User: A binder for this site has to cover exposed hydrophobic side chains on beta strands while also accommodating the polar glutamines and glycine-containing loops around them. The target is a DUF3471 domain-containing protein from Psychroserpens, possibly just one domain of it, and the binder is a helical minibinder of 93 residues.

Target sequence: MDKTPPAEREELTLDADVLNTYMGTYEIQPGFNLAISVRDNKLYGVATGQGEVELFAAEKDKFFLKVVAAEINFTRNAEGSVESLTLFQGGQEMLGKKID

Starting binder: SEIEEYKKKLEKIKEIIDEMKNDDDEELQEYAEDVEEAYEKAQKLFDKIEEDDDDDEDIEELVKLIRVLEFLLTLWVFFYKRLLKKKKKKKKQ

Predicted structure:
Amino acid sequence: MDKTPPAEREELTLDADVLNTYMGTYEIQPGFNLAISVRDNKLYGVATGQGEVELFAAEKDKFFLKVVAAEINFTRNAEGSVESLTLFQGGQEMLGKKID
Amino acid sequence: SEIEEYKKKLEKIKEIIDEMKNDDDEELQEYAEDVEEAYEKAQKLFDKIEEDDDDDEDIEELVKLIRVLEFLLTLWVFFYKRLLKKKKKKKKQ
Repeated sequence: MDKTPPAEREELTLDADVLNTYMGTYEIQPGFNLAISVRDNKLYGVATGQGEVELFAAEKDKFFLKVVAAEINFTRNAEGSVESLTLFQGGQEMLGKKID
Repeated sequence: SEIEEYKKKLEKIKEIIDEMKNDDDEELQEYAEDVEEAYEKAQKLFDKIEEDDDDDEDIEELVKLIRVLEFLLTLWVFFYKRLLKKKKKKKKQ
């Protein structure tokens, strides 16, 4: 994991076509999902029952949160479609499988 | 009021952080320290808004900080509690 402080990390701008590939609902566990959406060329996550958080691109398929040292990495299948995401935080991993 | 609502959210967030810091698990304590840094920024901004000014940009920033804090703490508390339950079941066997 990058040791750079979250608020100081540089971000990458990705094309809208690439951002659109991340959209979907990812189940972390039954009843608790993370919905990924795109608005104004920005990526957002909305957890069940919570407000929207912005995700910033470090590179293709790899995103981070600026407030805390946390990352979300997307995994693609052989056809190039996104099939899951993994949240990295505090040395732990949480898998979210795309369900739509 | 919105200000009172933000104050209650910050108090709840602080309670969760304190619980994480009191746990013997080093990874949870390290995570709590990272989250506490963001909490302190949110608390300072709330204090500024409460004392001096209702700047729309400051309020918007406070809301963003609270949302990230709630999101990450919910995920971590849930994940960690699940791990503890699995460890307890293995010891009983």

How do they fit together?

Reply: All structures and binding effects here are computed, with none measured. On binder helix 3, Val68, Phe71, Leu72 and Leu75 cover a patch that includes target Phe32, Val53, Leu65 and Leu87. Binder Thr74 and Arg82 hydrogen-bond to target Gln50 and Gln29, respectively, while Tyr31 on helix 2 bonds to target Gln89.

User: What happens if the binder takes Glu27Asp and Phe71Met?

Reply: Predicted affinity is about the same, so the starting design stays. Met71 gives up the ring's packing on target Leu34, Ala47 and Leu65 but gains a backbone hydrogen bond with target Gln50, and binder Val68 now meets target Val68. These changes may offset each other. Asp27, on helix 2, only grazes target Gln92.

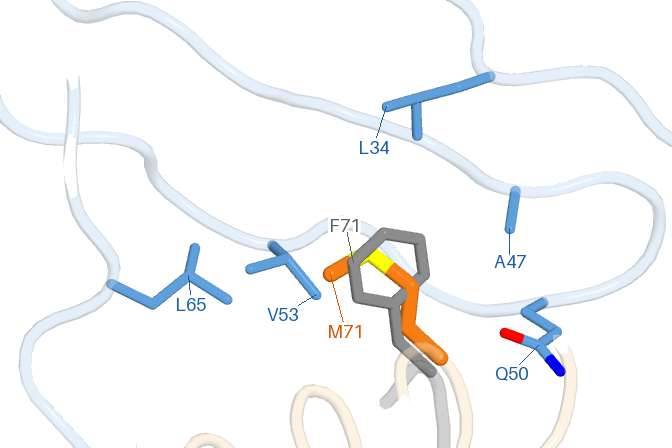
Phe71Met is shown with the old side chain gray, the new one orange, and target Leu34, Ala47, Gln50, Val53 and Leu65 blue. Here and below, any dashes link polar atoms that lie close in one sampled model; some don't hold up in repeat predictions, and the text doesn't count them.

User: And Phe71Met with Val35Glu, on helix 2?

Reply: The pair is predicted to be tolerated, without a gain, and is not kept. Val35 only brushes target Val68, whereas Glu35 hydrogen-bonds to target Gln89, and binder Leu75 picks up target Ile28. Met71 makes the same trade as before. The contacts do not explain why the additions bring no benefit.

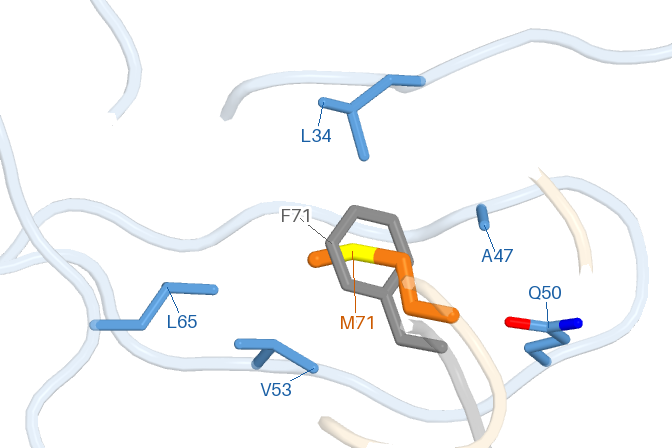
Phe71Met appears among target Leu34, Ala47, Gln50, Val53 and Leu65.

User: What about Tyr31Ala with Val68Thr?

Reply: This variant is a poorer predicted binder. It has no reliable pose, so any explanation is inferred from the earlier contacts. Alanine lacks the ring and hydroxyl that engage target Gln89, and threonine would bring a polar group against target Val53 and Val67. Either could be costly.

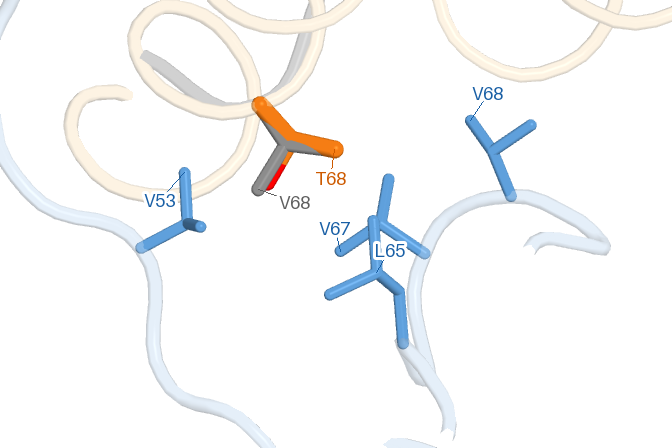
Binder Val68Thr is shown with target Val53, Leu65, Val67 and Val68.

User: How do Asp34Lys and Glu70Asn fare?

Reply: They are strongly disfavored by the calculation. Originally, Asp34 on helix 2 skims target Val68, and Glu70 on helix 3 skims target Gln50. The variant cannot be placed confidently, and such light contacts hardly explain the drop, though the shift toward positive charge might contribute.

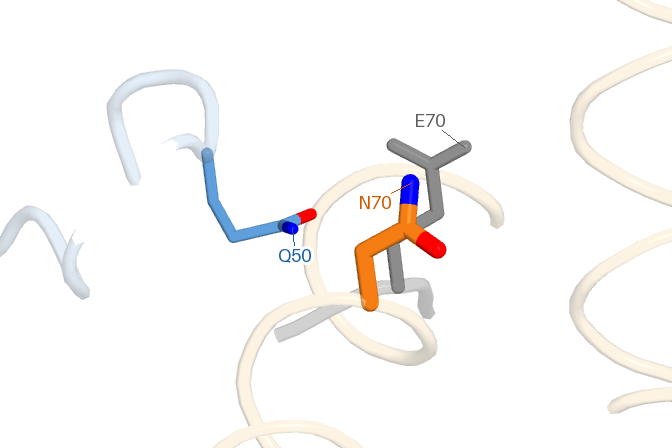
Glu70Asn is drawn beside target Gln50.

User: What do Thr74Ala and Lys86Leu do on helix 3?

Reply: Predicted affinity is lower, and the binding geometry becomes uncertain. Thr74 rests on target Phe32 and hydrogen-bonds to target Gln50, a double role that alanine cannot fill. Lys86 has no lasting contact, so losing threonine is the likelier cause, although the pair does not isolate it.

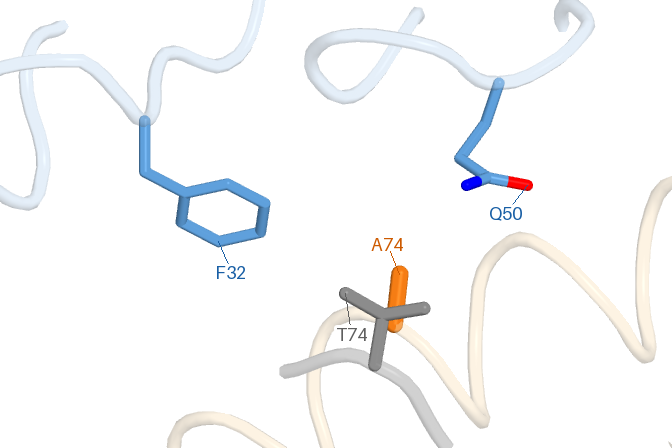
Thr74Ala appears with target Phe32 and Gln50.

User: What comes of Asp34Val plus Val68Asn?

Reply: The variant is far inferior by the score, with no dependable pose. Asparagine would put an amide against target Val53 and Val67, whose side chains offer no hydrogen bonds. Together with the threonine variant, this suggests that binder position 68 prefers a nonpolar residue, but replacing the lightly touching Asp34 may also matter.

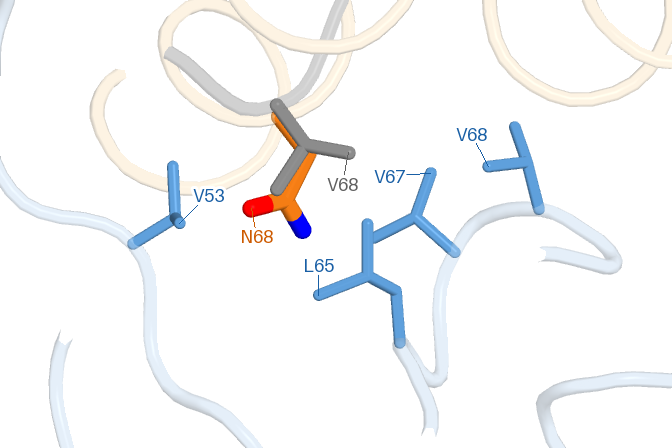
Binder Val68Asn is overlaid on the earlier pose, near target Val53, Leu65, Val67 and Val68.

User: And Lys41Ser together with Glu70Phe?

Reply: That combination is predicted to be very damaging, and its placement is unresolved. Lys41, on helix 2, has no stable contact with the target, and Glu70 scarcely reaches target Gln50, so the contacts leave this result unexplained.

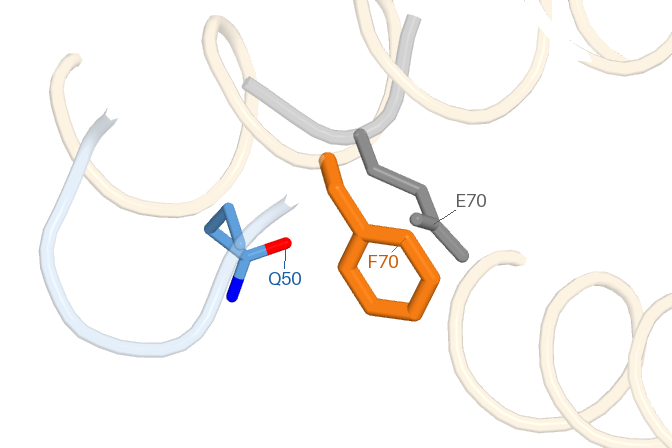
Glu70Phe is shown next to target Gln50.

User: What is the effect of Glu27Lys with Arg82Lys?

Reply: The calculation disfavors it and settles on no clear pose. Lysine keeps the charge of Arg82 but may not reproduce its hydrogen bond to target Gln29. Meanwhile, binder position 27 reverses its charge beside target Gly90 and Gln92. The two effects cannot be separated.

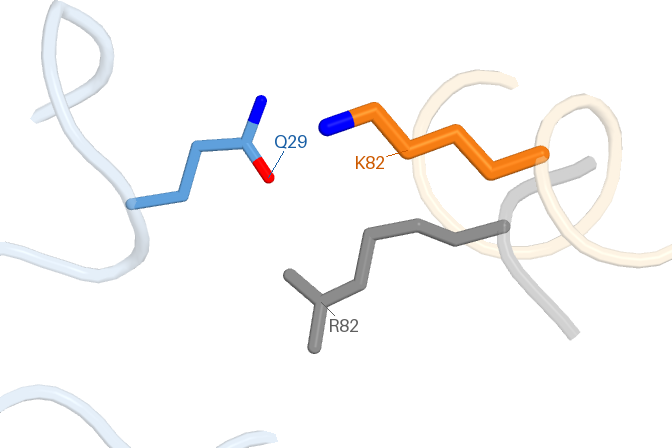
Arg82Lys is superimposed on the earlier pose beside target Gln29.

User: How about Ala38Lys and Arg67Phe?

Reply: They give a poorer predicted binder whose position is uncertain. Ala38, on helix 2, lies just within reach of target Val67 and Val68, where a long, charged lysine may fit badly. Arg67, on helix 3, lies against target Gly51, and a rigid ring may follow that loop less easily.

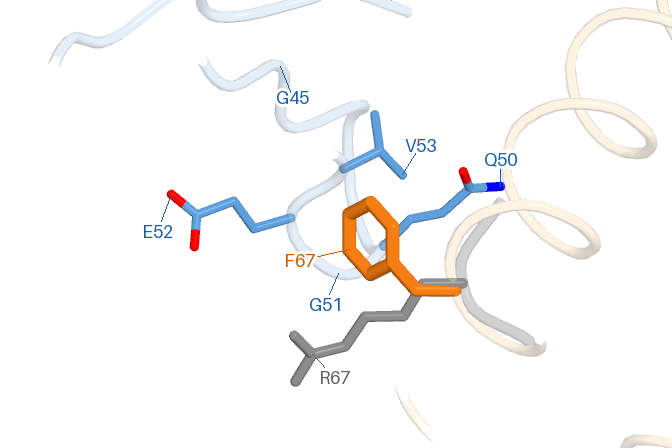
Arg67Phe is laid onto the earlier pose near target Gln50, Gly51, Glu52 and Val53.

User: What if Tyr31His is paired with Phe71Tyr?

Reply: Predicted affinity is much lower, and no trustworthy pose emerges. Both residues stay aromatic, but the shorter histidine may miss target Gln89. The added hydroxyl at binder position 71 could also be crowded or left without a partner among target Leu34, Ala47 and Leu65. The starting design is still the best design so far.

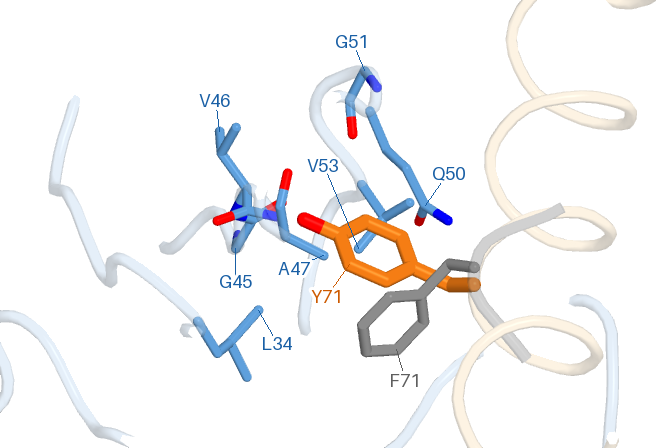
Phe71Tyr is overlaid on the earlier pose among target Leu34, Ala47, Gln50 and Val53.

User: What about Asn22Lys with Asp34Ser?

Reply: This variant is superior by the score and becomes the best design so far. Where Asp34 merely brushes target Val68, Ser34 hydrogen-bonds to target Gln89. The binder shifts, bringing its Glu30, Tyr31 and Ala38 against target Gly90, Gln92 and Val68, respectively, while its Leu72 leaves target Val68. Closer seating of helix 2 plausibly explains the gain. Position 22, on binder helix 1, makes no steady contact before or after, though an indirect contribution remains possible.

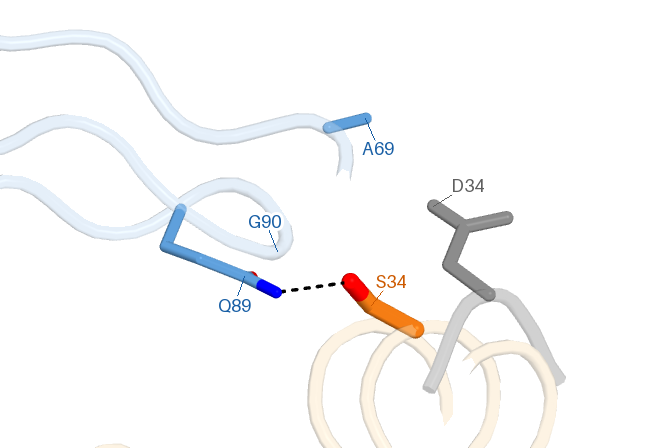
Asp34Ser appears with target Ala69, Gln89 and Gly90.

User: From there, how do Glu27Lys and Ser34Glu fare?

Reply: Predicted affinity is higher, and both mutations carry forward. Glu34 trades serine's bond to target Gln89 for packing on target Val68 and Ala69 and a hydrogen bond to the Ala69 backbone. Its extra length probably lets it reach where aspartate cannot. Lys27 rests on target Gly91, whereas Glu27 only grazes target Gln92.

The pose moves again and loses the three packing contacts just gained. In exchange, binder Tyr31 meets target Val68 and bonds to Gln89, and binder Glu70 settles on target Gln50. Glu27Lys also occurs in a disfavored variant, so it is no guarantee of improvement.

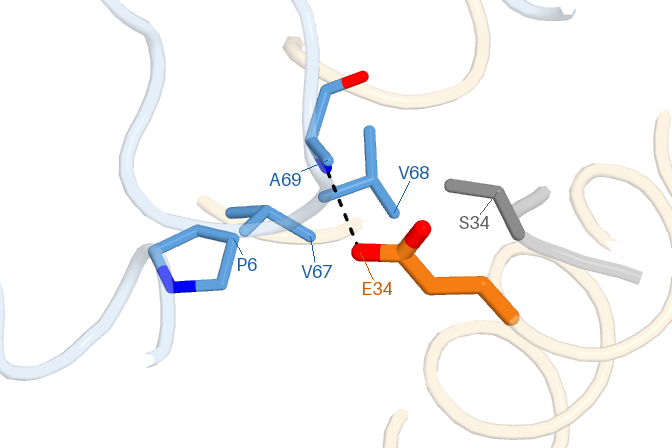
Ser34Glu is shown near target Pro6, Val67, Val68 and Ala69, with the old binder laid onto the new pose.

User: What do Lys27Ala and Leu75Arg do?

Reply: They are predicted to be highly damaging, leaving no reliable pose. Leu75, on helix 3, nestles among target Ile28, Phe32, Leu87 and Met94, and burying arginine's charge there is probably expensive. Alanine may also forfeit the contact between Lys27 and target Gly91.

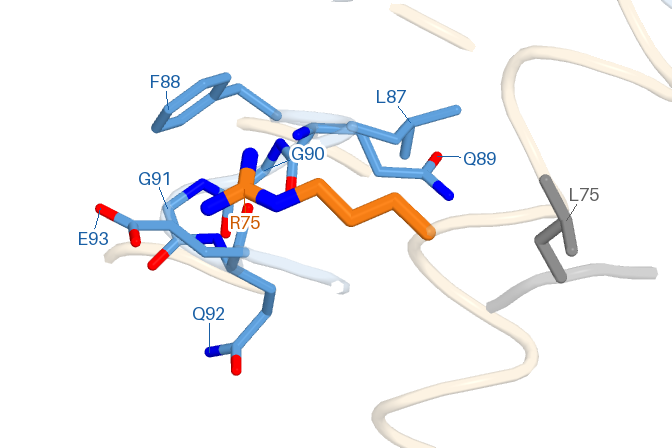
Leu75Arg is superimposed on the earlier pose beside target Leu87 through Glu93.

User: And Glu34Phe with Leu75Met?

Reply: This is a far poorer predicted binder, and its placement is unclear. A phenylalanine side chain cannot make glutamate's hydrogen bond to the backbone of target Ala69. Methionine remains hydrophobic but may fill the space by target Phe32 and Leu87 less snugly than branched leucine. Neither can be blamed alone.

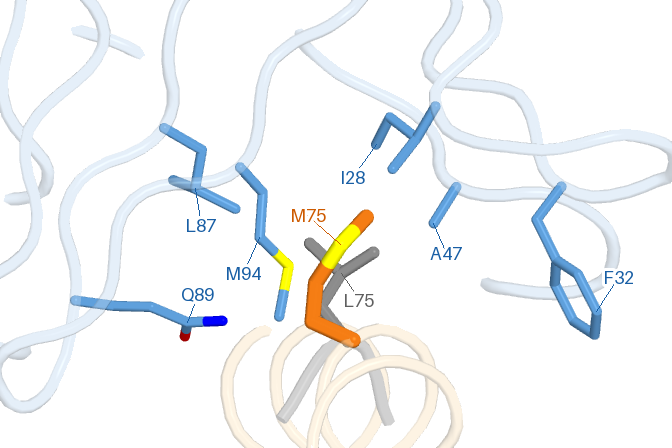
Leu75Met is drawn among target Ile28, Phe32, Leu87 and Met94.

User: What happens with Glu70Trp and Phe78Leu, both on helix 3?

Reply: The pair is favored by the calculation and joins the best design so far. Trp70 lies against target Gln50 as glutamate does, and Leu78 keeps the ring's partners, target Gln29 and Phe32, so the contacts do not explain the gain. The broad indole might cover Gln50 better, but the earlier variant containing Glu70Phe warns against assuming that any aromatic residue helps.

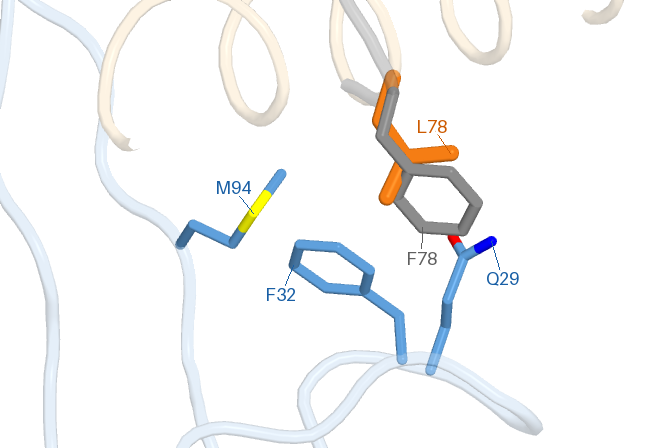
Phe78Leu appears with target Gln29, Phe32 and Met94.

User: How about Glu34Gln plus Arg67Tyr?

Reply: The variant is far inferior by the score and is set aside. Gln34 loses the hydrogen bond to target Ala69 and now only skims that residue and target Val68. Tyr67 keeps arginine's contact with target Gly51, while binder Phe71 loses target Leu87. A carboxylate may accept the backbone hydrogen bond better than a neutral amide, although both variants with a ring at binder position 67 fare poorly too.

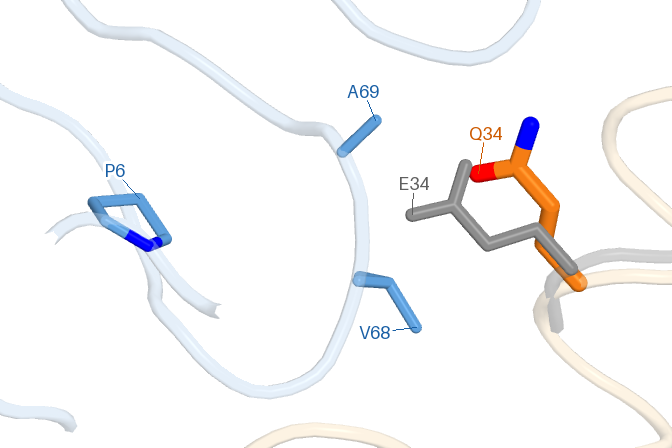
Glu34Gln is shown beside target Pro6, Val68 and Ala69.

User: What comes of Phe71Met with Arg82Tyr?

Reply: Together they are predicted to be advantageous, and both are kept. Met71 retains target Val53 and adds a backbone hydrogen bond with Gln50, while giving up target Leu34, Ala47 and Leu87. Tyr82 loses arginine's hydrogen bond to target Gln29 and hardly reaches it. These contacts offer no clear reason for a gain. The earlier Phe71Met variants are neutral, so the benefit may depend on Tyr82 or on the accumulated mutations.

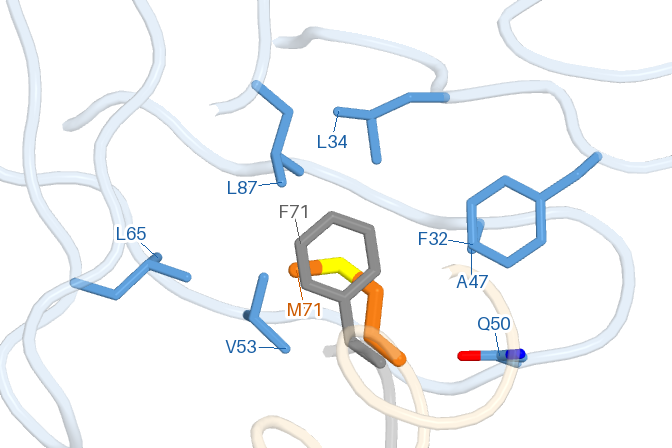
Phe71Met is drawn among target Leu34, Ala47, Gln50, Val53 and Leu87.

User: Which design is best overall?

Reply: That last variant, a far better predicted binder than the start. Relative to the starting sequence, it carries Asn22Lys, Glu27Lys, Asp34Glu, Glu70Trp, Phe71Met, Phe78Leu and Arg82Tyr, and its interface is modelled with confidence.

Final binder: SEIEEYKKKLEKIKEIIDEMKKDDDEKLQEYAEEVEEAYEKAQKLFDKIEEDDDDDEDIEELVKLIRVLWMLLTLWVLFYKYLLKKKKKKKKQ

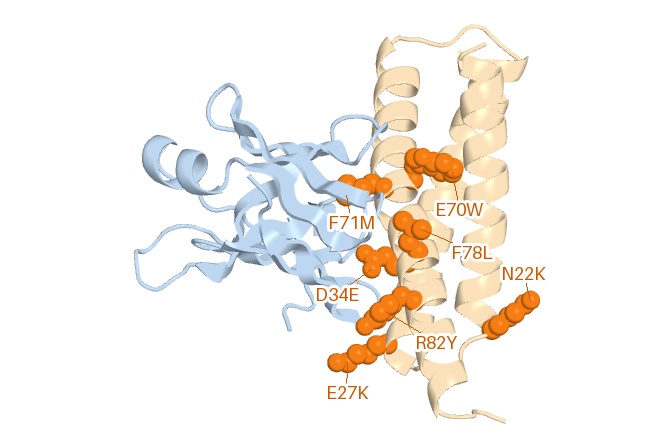
The final complex has the target in pale blue and the binder in pale orange, with side chains that differ from the start as orange spheres.

User: What does this target want from a binder?

Reply: The predictions favor a nonpolar face on binder helix 3. Its Leu65 and Val68 cover target Val67, its Leu72 and Leu75 share target Leu87, and its Leu78 and Phe79 reach target Phe32 and Met94, respectively. Target Gln50 is held by packing from binder Trp70, a backbone hydrogen bond from Met71 and a hydrogen bond from Thr74.

On helix 2, they favor Tyr31 bonding to target Gln89, Glu34 reaching the backbone of target Ala69, and Lys27 lying against target Gly91.

They disfavor variants with polar or charged residues at binder positions 68 and 75, shorter side chains at 31 and 74, rings at 67, or lysine, glutamine or hydrophobic residues at 34. Because the mutations all come in pairs, each of these single-position preferences remains an inference.